Designing a helical minibinder against a Bacteroidales DUF2442 protein

The target is a DUF2442 domain-containing protein from Bacteroidales, possibly just one domain of it.

Target sequence: MEMNIIKVWVDDEFVNIQDDKGQVWQERIADYPRLRYATKAQRDDFEYDNLGIHWEKLDEDLSFEGFVRNRPEQTNQLAQVFKRFPMINVSMLARHMGIPQSVFASYLCGLKKPSEKRKKEIEKALQELGDELSSVTLV

The site combines an acidic region of strands and helix with a more hydrophobic helical patch and neighboring loops. The binder has 75 residues, forming two helices and an acidic tail.

Starting binder: MDEFDIIQFFYKLWRQLFNKLYRIFRQFRKQNKGRDSEEMKKEYRKLYFQLHFELFRELREEYEEDDDDDDDDDD

The two are predicted to dock like this:
């Protein structure tokens, strides 16, 4: 993880982190029972280091990697494309390209970064789809 | 359930793995304060890959099948 987290804060709905590039990632408090049922004072009583956040009295830990790697809609350009175009079946596109669905899923969840070669293949497939769609006529 | 829902399910499990890894590493660092920071980074990577292989072997096997070499390219 090459991000440098410079700010951490907790509001009524989220635990928030911000890097030195101004990007913000969030974890929903409701997803973590020890935070969900805690008071505001208890939620604010945390410490953090370069890898994550620790609540000593609540015995809870959140990794920064978990905020970023598992939130493709906020940080992952490829995932954002498919969020914008939900009519595209991701599994069928991966199959058309000859890319296994598990590999494509790894890209979308941020587990693995596609090589520059792989990015160009994906771009080409999407552009070809767009060209085919623009040529459709119903005669 | 569509393929995106399956991806989101594995995504949630991966987040839980990273939180568990941080918890383990924080405890390890607390018990081993004074060790060199490069040694600690190396140990963190070792724990990460060990837990990765043990807890998510099925995903790892699919990963090795197709694209593992693309991530190792430093060129």
């Amino acid at each position: 993880m090459e991000m440098n987290i410079i700010k951490v804060w907790v509001d009524d709905e989220f635990v928030n982190i911000q890097d030195d590039k101004g990007q913000v990632w969030q974890e929903r408090i409701a997803d973590y029972p020890r935070l969900r049922y805690a008071t505001k004072a208890q939620r604010d009583d945390f410490e953090y280091d370069n890898l994550g956040i620790h609540w000593e009295k609540l015995d809870e830990d959140l990794s920064f990697e978990g905020f970023v790697r598992n939130r493709p809609e906020q940080t992952n350009q490829l995932a954002q494309v498919f969020k914008r175009f939900p009519m595209i079946n991701v599994s069928m596109l991966a199959r058309h390209m000859g890319i296994p669905q598990s590999v494509f899923a790894s890209y979308l969840c941020g587990l693995k970064k596609p090589s520059e070669k792989r990015k160009k293949e994906i771009e080409k497939a999407l552009q070809e789809l767009g060209d085919e769609l623009s040529s459709v006529t119903l005669v | 359930m569509d393929e995106f829902d399956i991806i989101q399910f594995f995504y949630k499990l991966w987040r839980q793995l990273f939180n568990k890894l941080y918890r383990i590493f924080r405890q390890f660092r607390k018990q081993n304060k004074g060790r060199d920071s490069e040694e600690m980074k190396k140990e963190y990577r070792k724990l990460y890959f060990q837990l990765h292989f043990e807890l998510f072997r099925e995903l790892r096997e699919e990963y090795e099948e197709d694209d593992d070499d693309d991530d190792d390219d430093d060129d």

All structures and binding effects here come from computation, not measurement. Each step makes substitutions in the binder and compares the result with the template, the best design so far.

1. W14S and D67P. W14, on helix 1, packs against target R69, N70 and L111, while D67 in the tail hydrogen bonds through backbone to target K112. Computed binding is essentially unchanged, and the template stays. The pose shifts, the serine only grazes L111 and the proline has no steady partner, so neither original contact seems essential here.

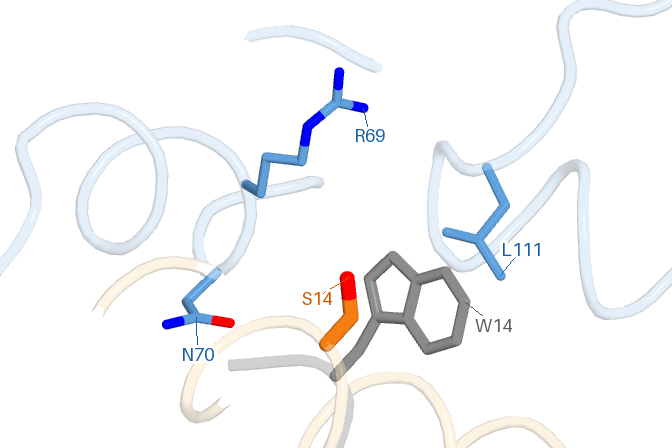
W14S near target R69, N70 and L111, with the old side chain gray, the new one orange and target residues blue. Throughout, dashed lines are the polar contacts of just the one model drawn; only those that persist from model to model count as bonds in the text.

2. Y22F and R29K, both on helix 1. Y22 lies across target L51, I53, D61 and S63, hydrogen bonding to D49 and the G52 backbone. R29 forms a salt bridge with the same D49. Computed binding goes down, and both are dropped. No reliable pose emerges. Phenylalanine lacks the bonding hydroxyl and lysine offers fewer bonding geometries than arginine, so either could be responsible.

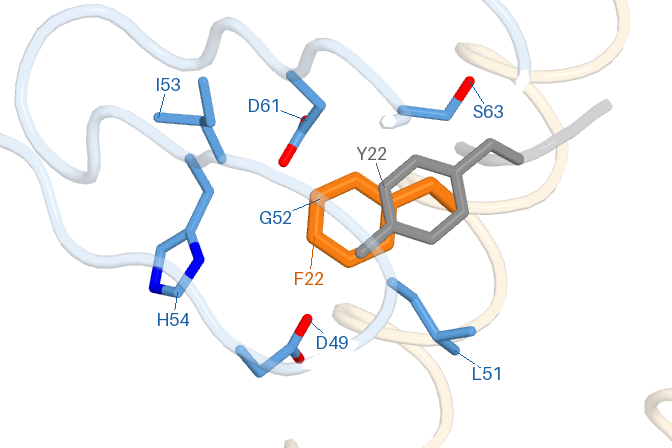
Y22F beside target D49, L51, G52 and D61.

3. F18Y and Y48K. F18 rests on target E65 and R69, whereas Y48, on helix 2, has no lasting contact. Computed binding goes up, making this the template. In a shifted pose, Y18 adds a hydrogen bond to R69 and K48 forms a salt bridge with target E65. Either new polar link could explain the gain.

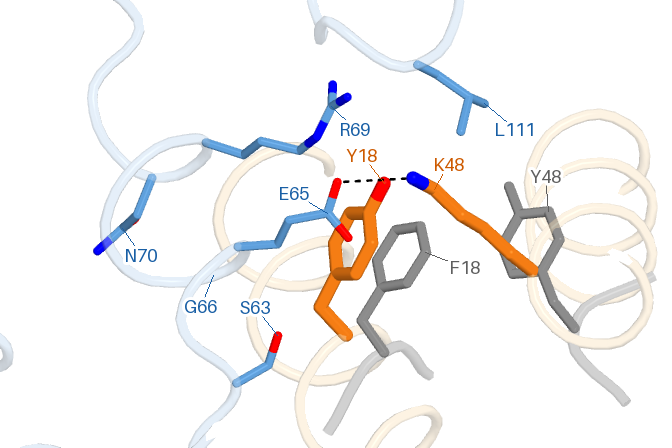
F18Y and Y48K with target E65 and R69.

4. R15H and Y44K. R15, on helix 1, forms salt bridges with target E27 and D31, and Y44, on helix 2, leans on target L51. Computed binding falls sharply, so the template stands. The complex cannot be placed with confidence. Mostly neutral histidine probably cannot hold two carboxylates, and lysine is a poor partner for leucine.

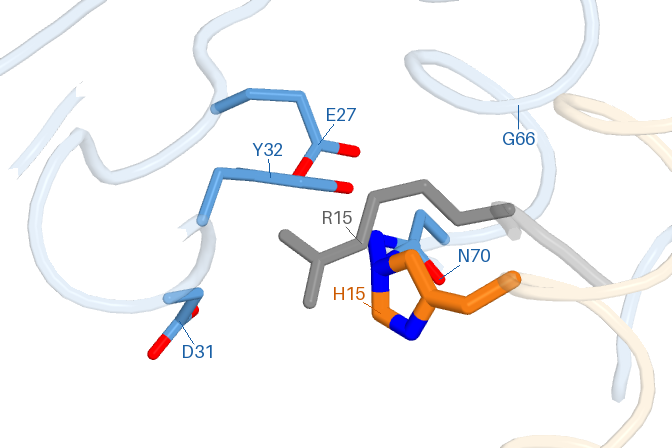
R15H near target E27, D31 and N70.

5. E3K and N19Q. E3 touches target V90 and hydrogen bonds to S91. N19 bonds to target Y32 and the S63 backbone. The pair lowers computed binding and is discarded. K3 hardly reaches S91, and Q19 packs nearby without either hydrogen bond, suggesting that the longer amide fits the spacing poorly.

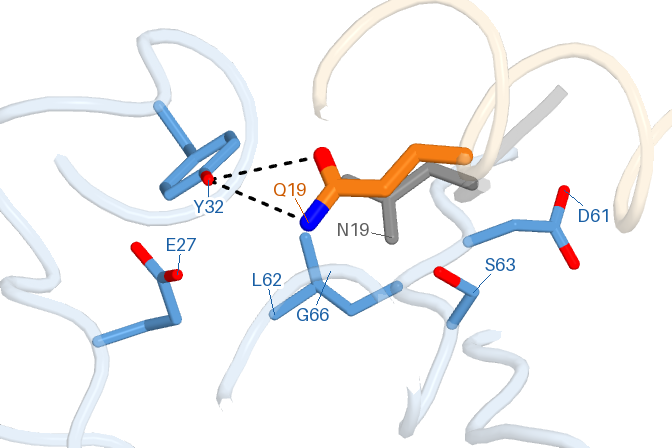
N19Q among target Y32, L62 and S63.

6. R26T and R60N. R26 hydrogen bonds to target H54 and pairs with D61, while R60, on helix 2, lies against target S102. Computed binding goes down steeply, and neither is kept. There is no dependable pose to inspect, but two short neutral side chains plausibly lose both reach and attraction to D61.

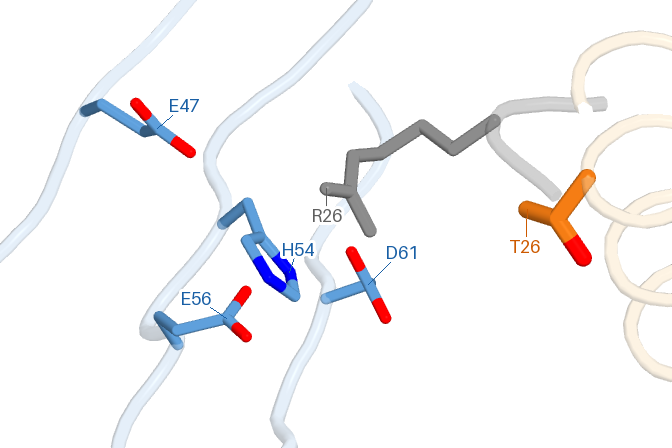
R26T laid onto the earlier design's pose, near target H54 and D61.

7. W14A and E65G. W14 covers target R69, G110 and L111, and the binder's E65, in the tail, hydrogen bonds to target S102. Down goes computed binding, leaving the template as it is. A14 just brushes L111 and G65 loses its contact. Since shrinking W14 is tolerated in step 1, the tail substitution may matter more, although the template differs.

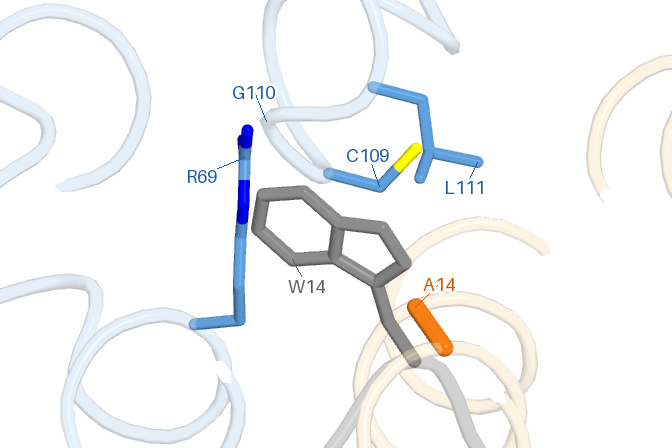
W14A beside target R69, G110 and L111.

8. R15H and R60Q. The arginines contact the target's E27/D31 pair and S102, respectively. Computed binding drops, and both are set aside. H15 still rests on target G66 and N70 but has no salt bridges, a likely cost, and Q60 loses S102. The milder decline than in step 4 suggests that Y44K does more harm than R60Q.

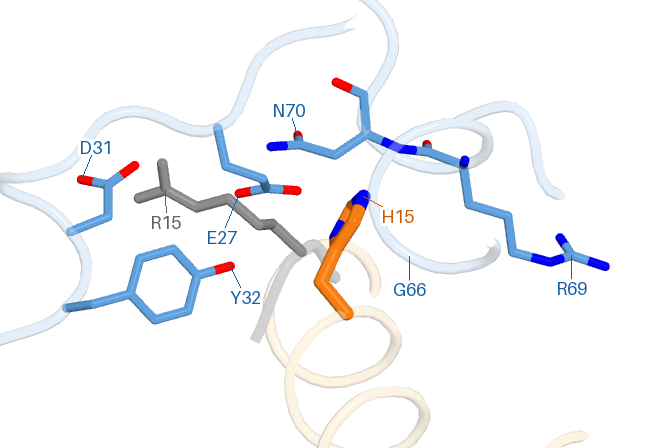
R15H with target E27, D31, G66 and N70.

9. E3M and Y63F. E3 sits at target V90 and S91, and Y63, on helix 2, packs against target Q101, S102 and A105. Computed binding rises, and both enter the template. M3 gives up the hydrogen bonds but extends to target Q101, F104 and A105, while F63 keeps the tyrosine's partners. Better hydrophobic coverage is a likely reason, though neither substitution is tested alone.

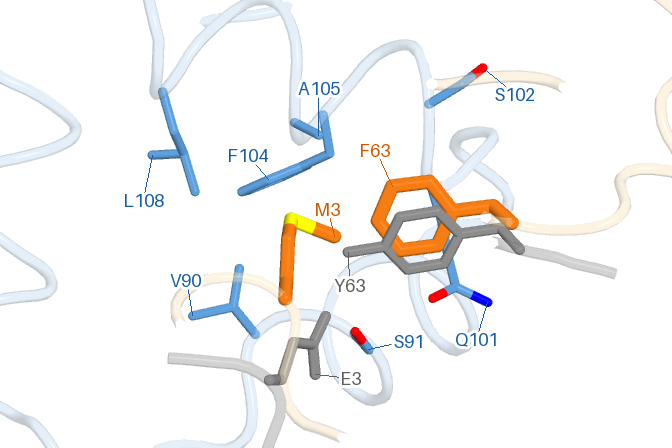
E3M and Y63F around target V90, Q101, F104 and A105.

10. R15M and E65Y. R15 bridges target E27 and D31, and binder E65 hydrogen bonds to target Q101 and S102. A large drop in computed binding rules out the pair. The pose becomes uncertain. Methionine has length but no charge, and tyrosine may not reproduce the glutamate's hydrogen bonds.

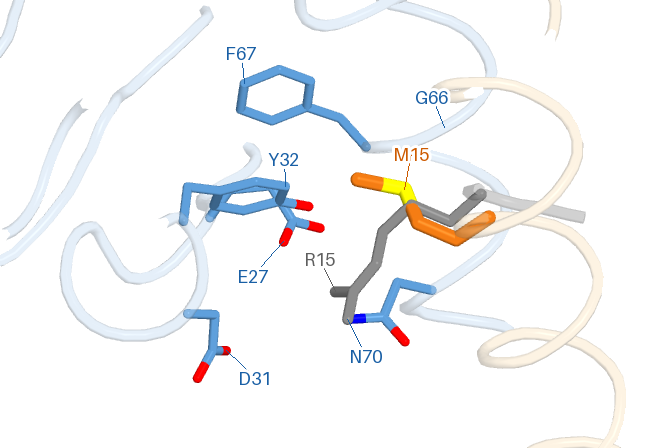
R15M facing target E27, D31 and Y32.

11. Y18L and H52E. Y18 touches target E65 and hydrogen bonds to R69. H52, on helix 2, also bonds to R69 and touches target L111. Computed binding goes up, and the template takes both. Yet L18 retains only target E65, and E52 sits near that same negative charge. These contacts do not explain the gain, though elsewhere binder W14 picks up R69 and binder D2 reaches target V90 and S91.

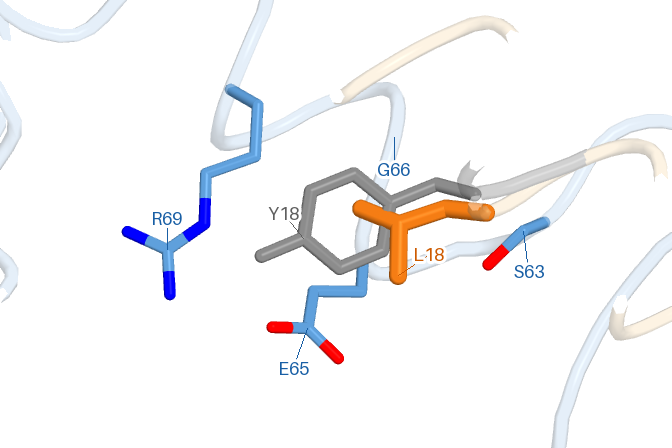
Y18L next to target E65 and R69.

12. R15N and F63S. R15 holds target E27 and D31 and hydrogen bonds to N70, while F63 covers target Q101, S102 and A105. Computed binding plunges, so neither carries forward. N15 bonds to target Y32 and the G66 backbone, and S63 of the binder touches only target V103. Lost charge pairing and lost aromatic packing probably both contribute.

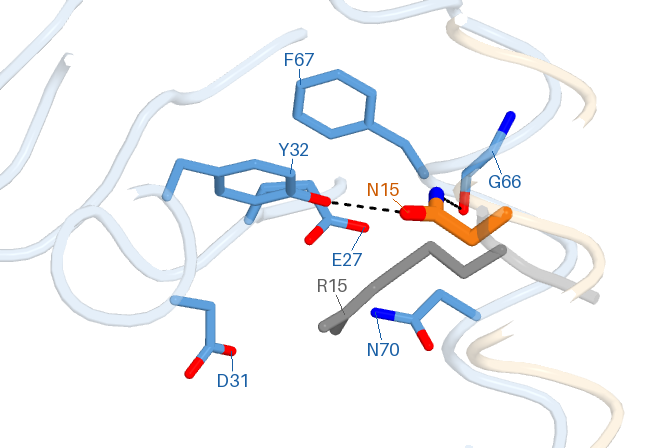
N15 from R15N among target E27, D31, Y32 and G66.

13. F4Y and L18F. F4, on helix 1, packs against target F82 and K83, and L18 against target E65. The result is lower computed binding and no change of template. Y4 keeps only F82, while F18 adds target R69. The hydroxyl may be unwelcome beside F82, but the contacts leave the cause unclear.

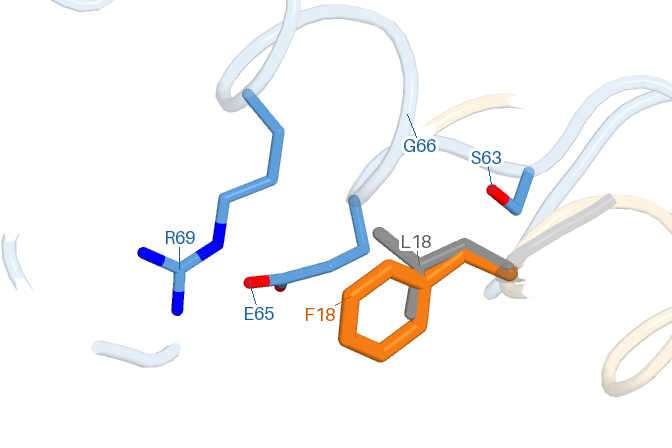
L18F beside target E65 and R69.

14. Y11D and W14I. Y11, on helix 1, rests on target P72 and C109 and bonds to the L108 backbone. W14 touches target R69. Computed binding goes down, and the pair is dropped. I14 contacts R69, C109 and L111, but D11 makes only glancing contact. A carboxylate beside this largely nonpolar patch may be costly.

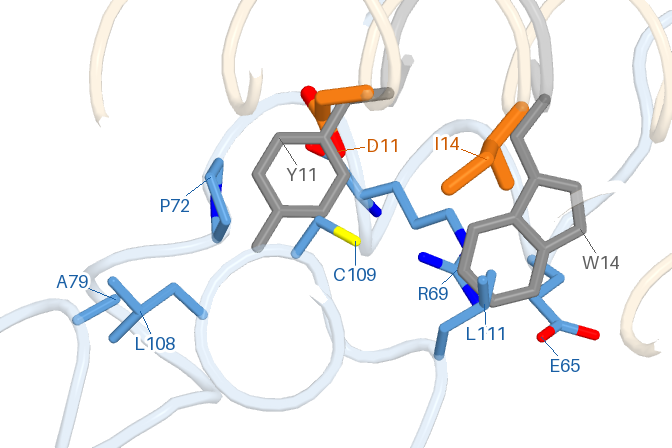
Y11D and W14I near target R69, P72, C109 and L111.

15. Y11F and W14T. The same two rings are replaced, Y11 at target P72, L108 and C109 and W14 at target R69. Computed binding declines, and the template is retained. F11 keeps P72 and C109 without the hydrogen bond, and T14 touches target N70. Binder R15 also loses both salt bridges, which may account for the decline.

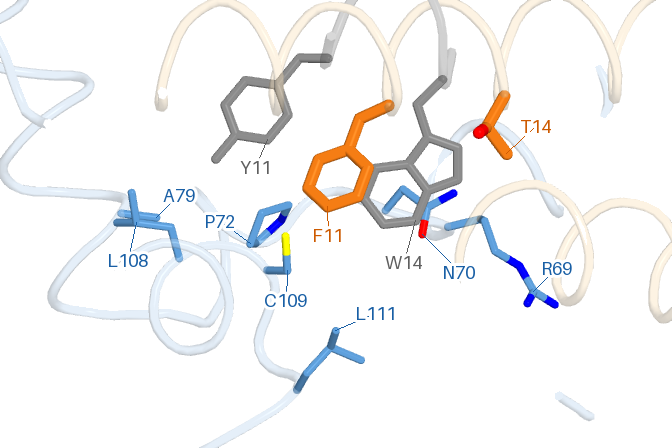
Y11F and W14T with target R69, N70, P72 and C109.

16. R15E and R29Q. R15 pairs with target E27 and D31, and R29 with target D49. With these substitutions computed binding goes down, so both arginines stay. E15 hydrogen bonds to target Y32 and N70 but lies near negative E27, and Q29 has no steady partner. Removing positive charge from an acidic surface is the likely problem.

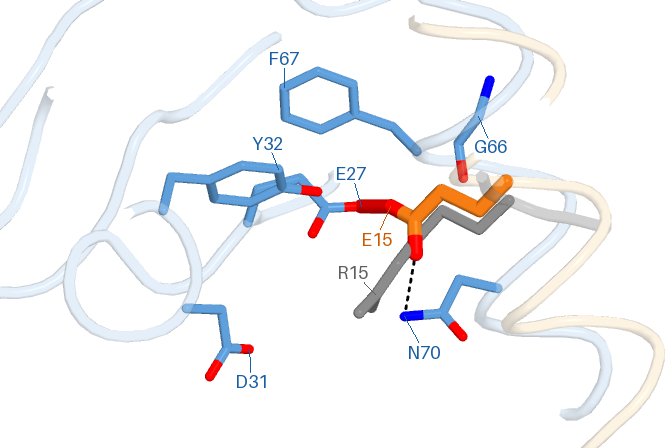
R15E near target E27, Y32 and N70.

17. Y11G and K12R. Y11 contacts target P72, L108 and C109, while its neighbor K12 has no regular partner. Computed binding improves, and this becomes the template. G11 and R12 scarcely touch the target, so their own contacts offer no explanation. Binder W14, E52 and F56 gain target G110, L111 and S106, respectively, hinting that the helices settle differently without the ring.

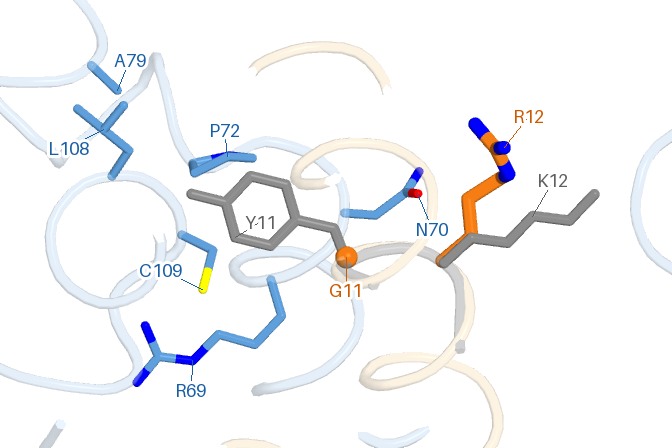
Y11G and K12R near target R69, N70, P72 and C109.

18. F4M and I7V, both on helix 1. F4 now only skims target A79 and K83, while I7 packs on target A105, L108 and C109. Computed binding goes up, and both are kept. M4 reaches target F82 and V90, V7 retains the isoleucine's partners, and binder M3 gains L108. A flexible chain beside a smaller branched one may fit this hydrophobic patch more closely.

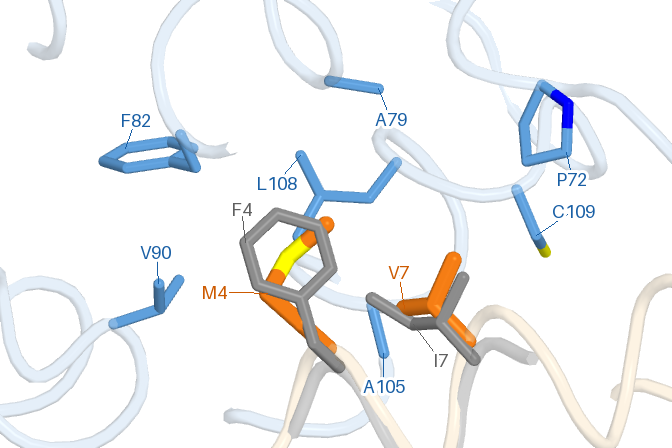
F4M and I7V against target F82, V90, A105, L108 and C109.

The design from step 18 is the best overall, with a confidently modelled interface and far higher computed binding than the start.

Final binder: MDMMDIVQFFGRLWRQLLNKLYRIFRQFRKQNKGRDSEEMKKEYRKLKFQLEFELFRELREEFEEDDDDDDDDDD

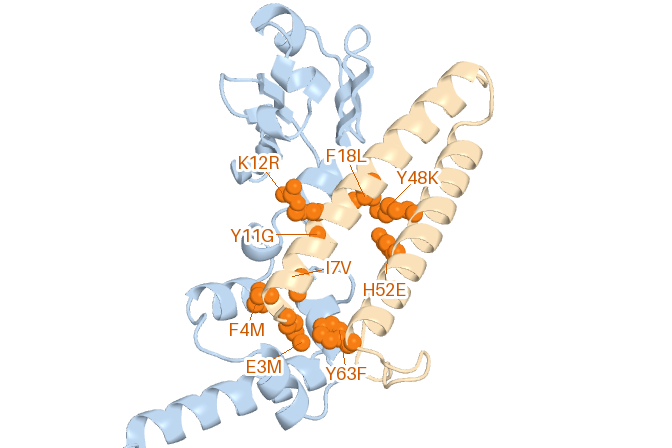
The final complex, with the target pale blue, the binder pale orange and side chains that differ from the start as orange spheres.

Because substitutions come in pairs, lessons about single positions are inferences. On the target's acidic region, the predictions favor long, positive binder side chains: R15 for E27 and D31, R26 for D61, R29 for D49 and K48 for E65. R23 also pairs with target D59 and D61, but is never varied. Binder N19 and Y22 supply well-placed hydrogen bonds, and Y44 covers target L51.

On the hydrophobic patch around target F82, V90, A105 and L108, they favor nonpolar binder residues: M3, M4, V7 and F63. Binder W14 and L18 cover target R69, and binder R60 and E65 meet target S102. Position 11 can do without a side chain, at least alongside R12.

The predictions most consistently disfavor replacing R15, since every variant that does so has lower computed binding. Also best avoided are shortening R26, removing the Y22 hydroxyl, lengthening N19, putting a charge at position 11 or 44, and stripping the ring from position 63.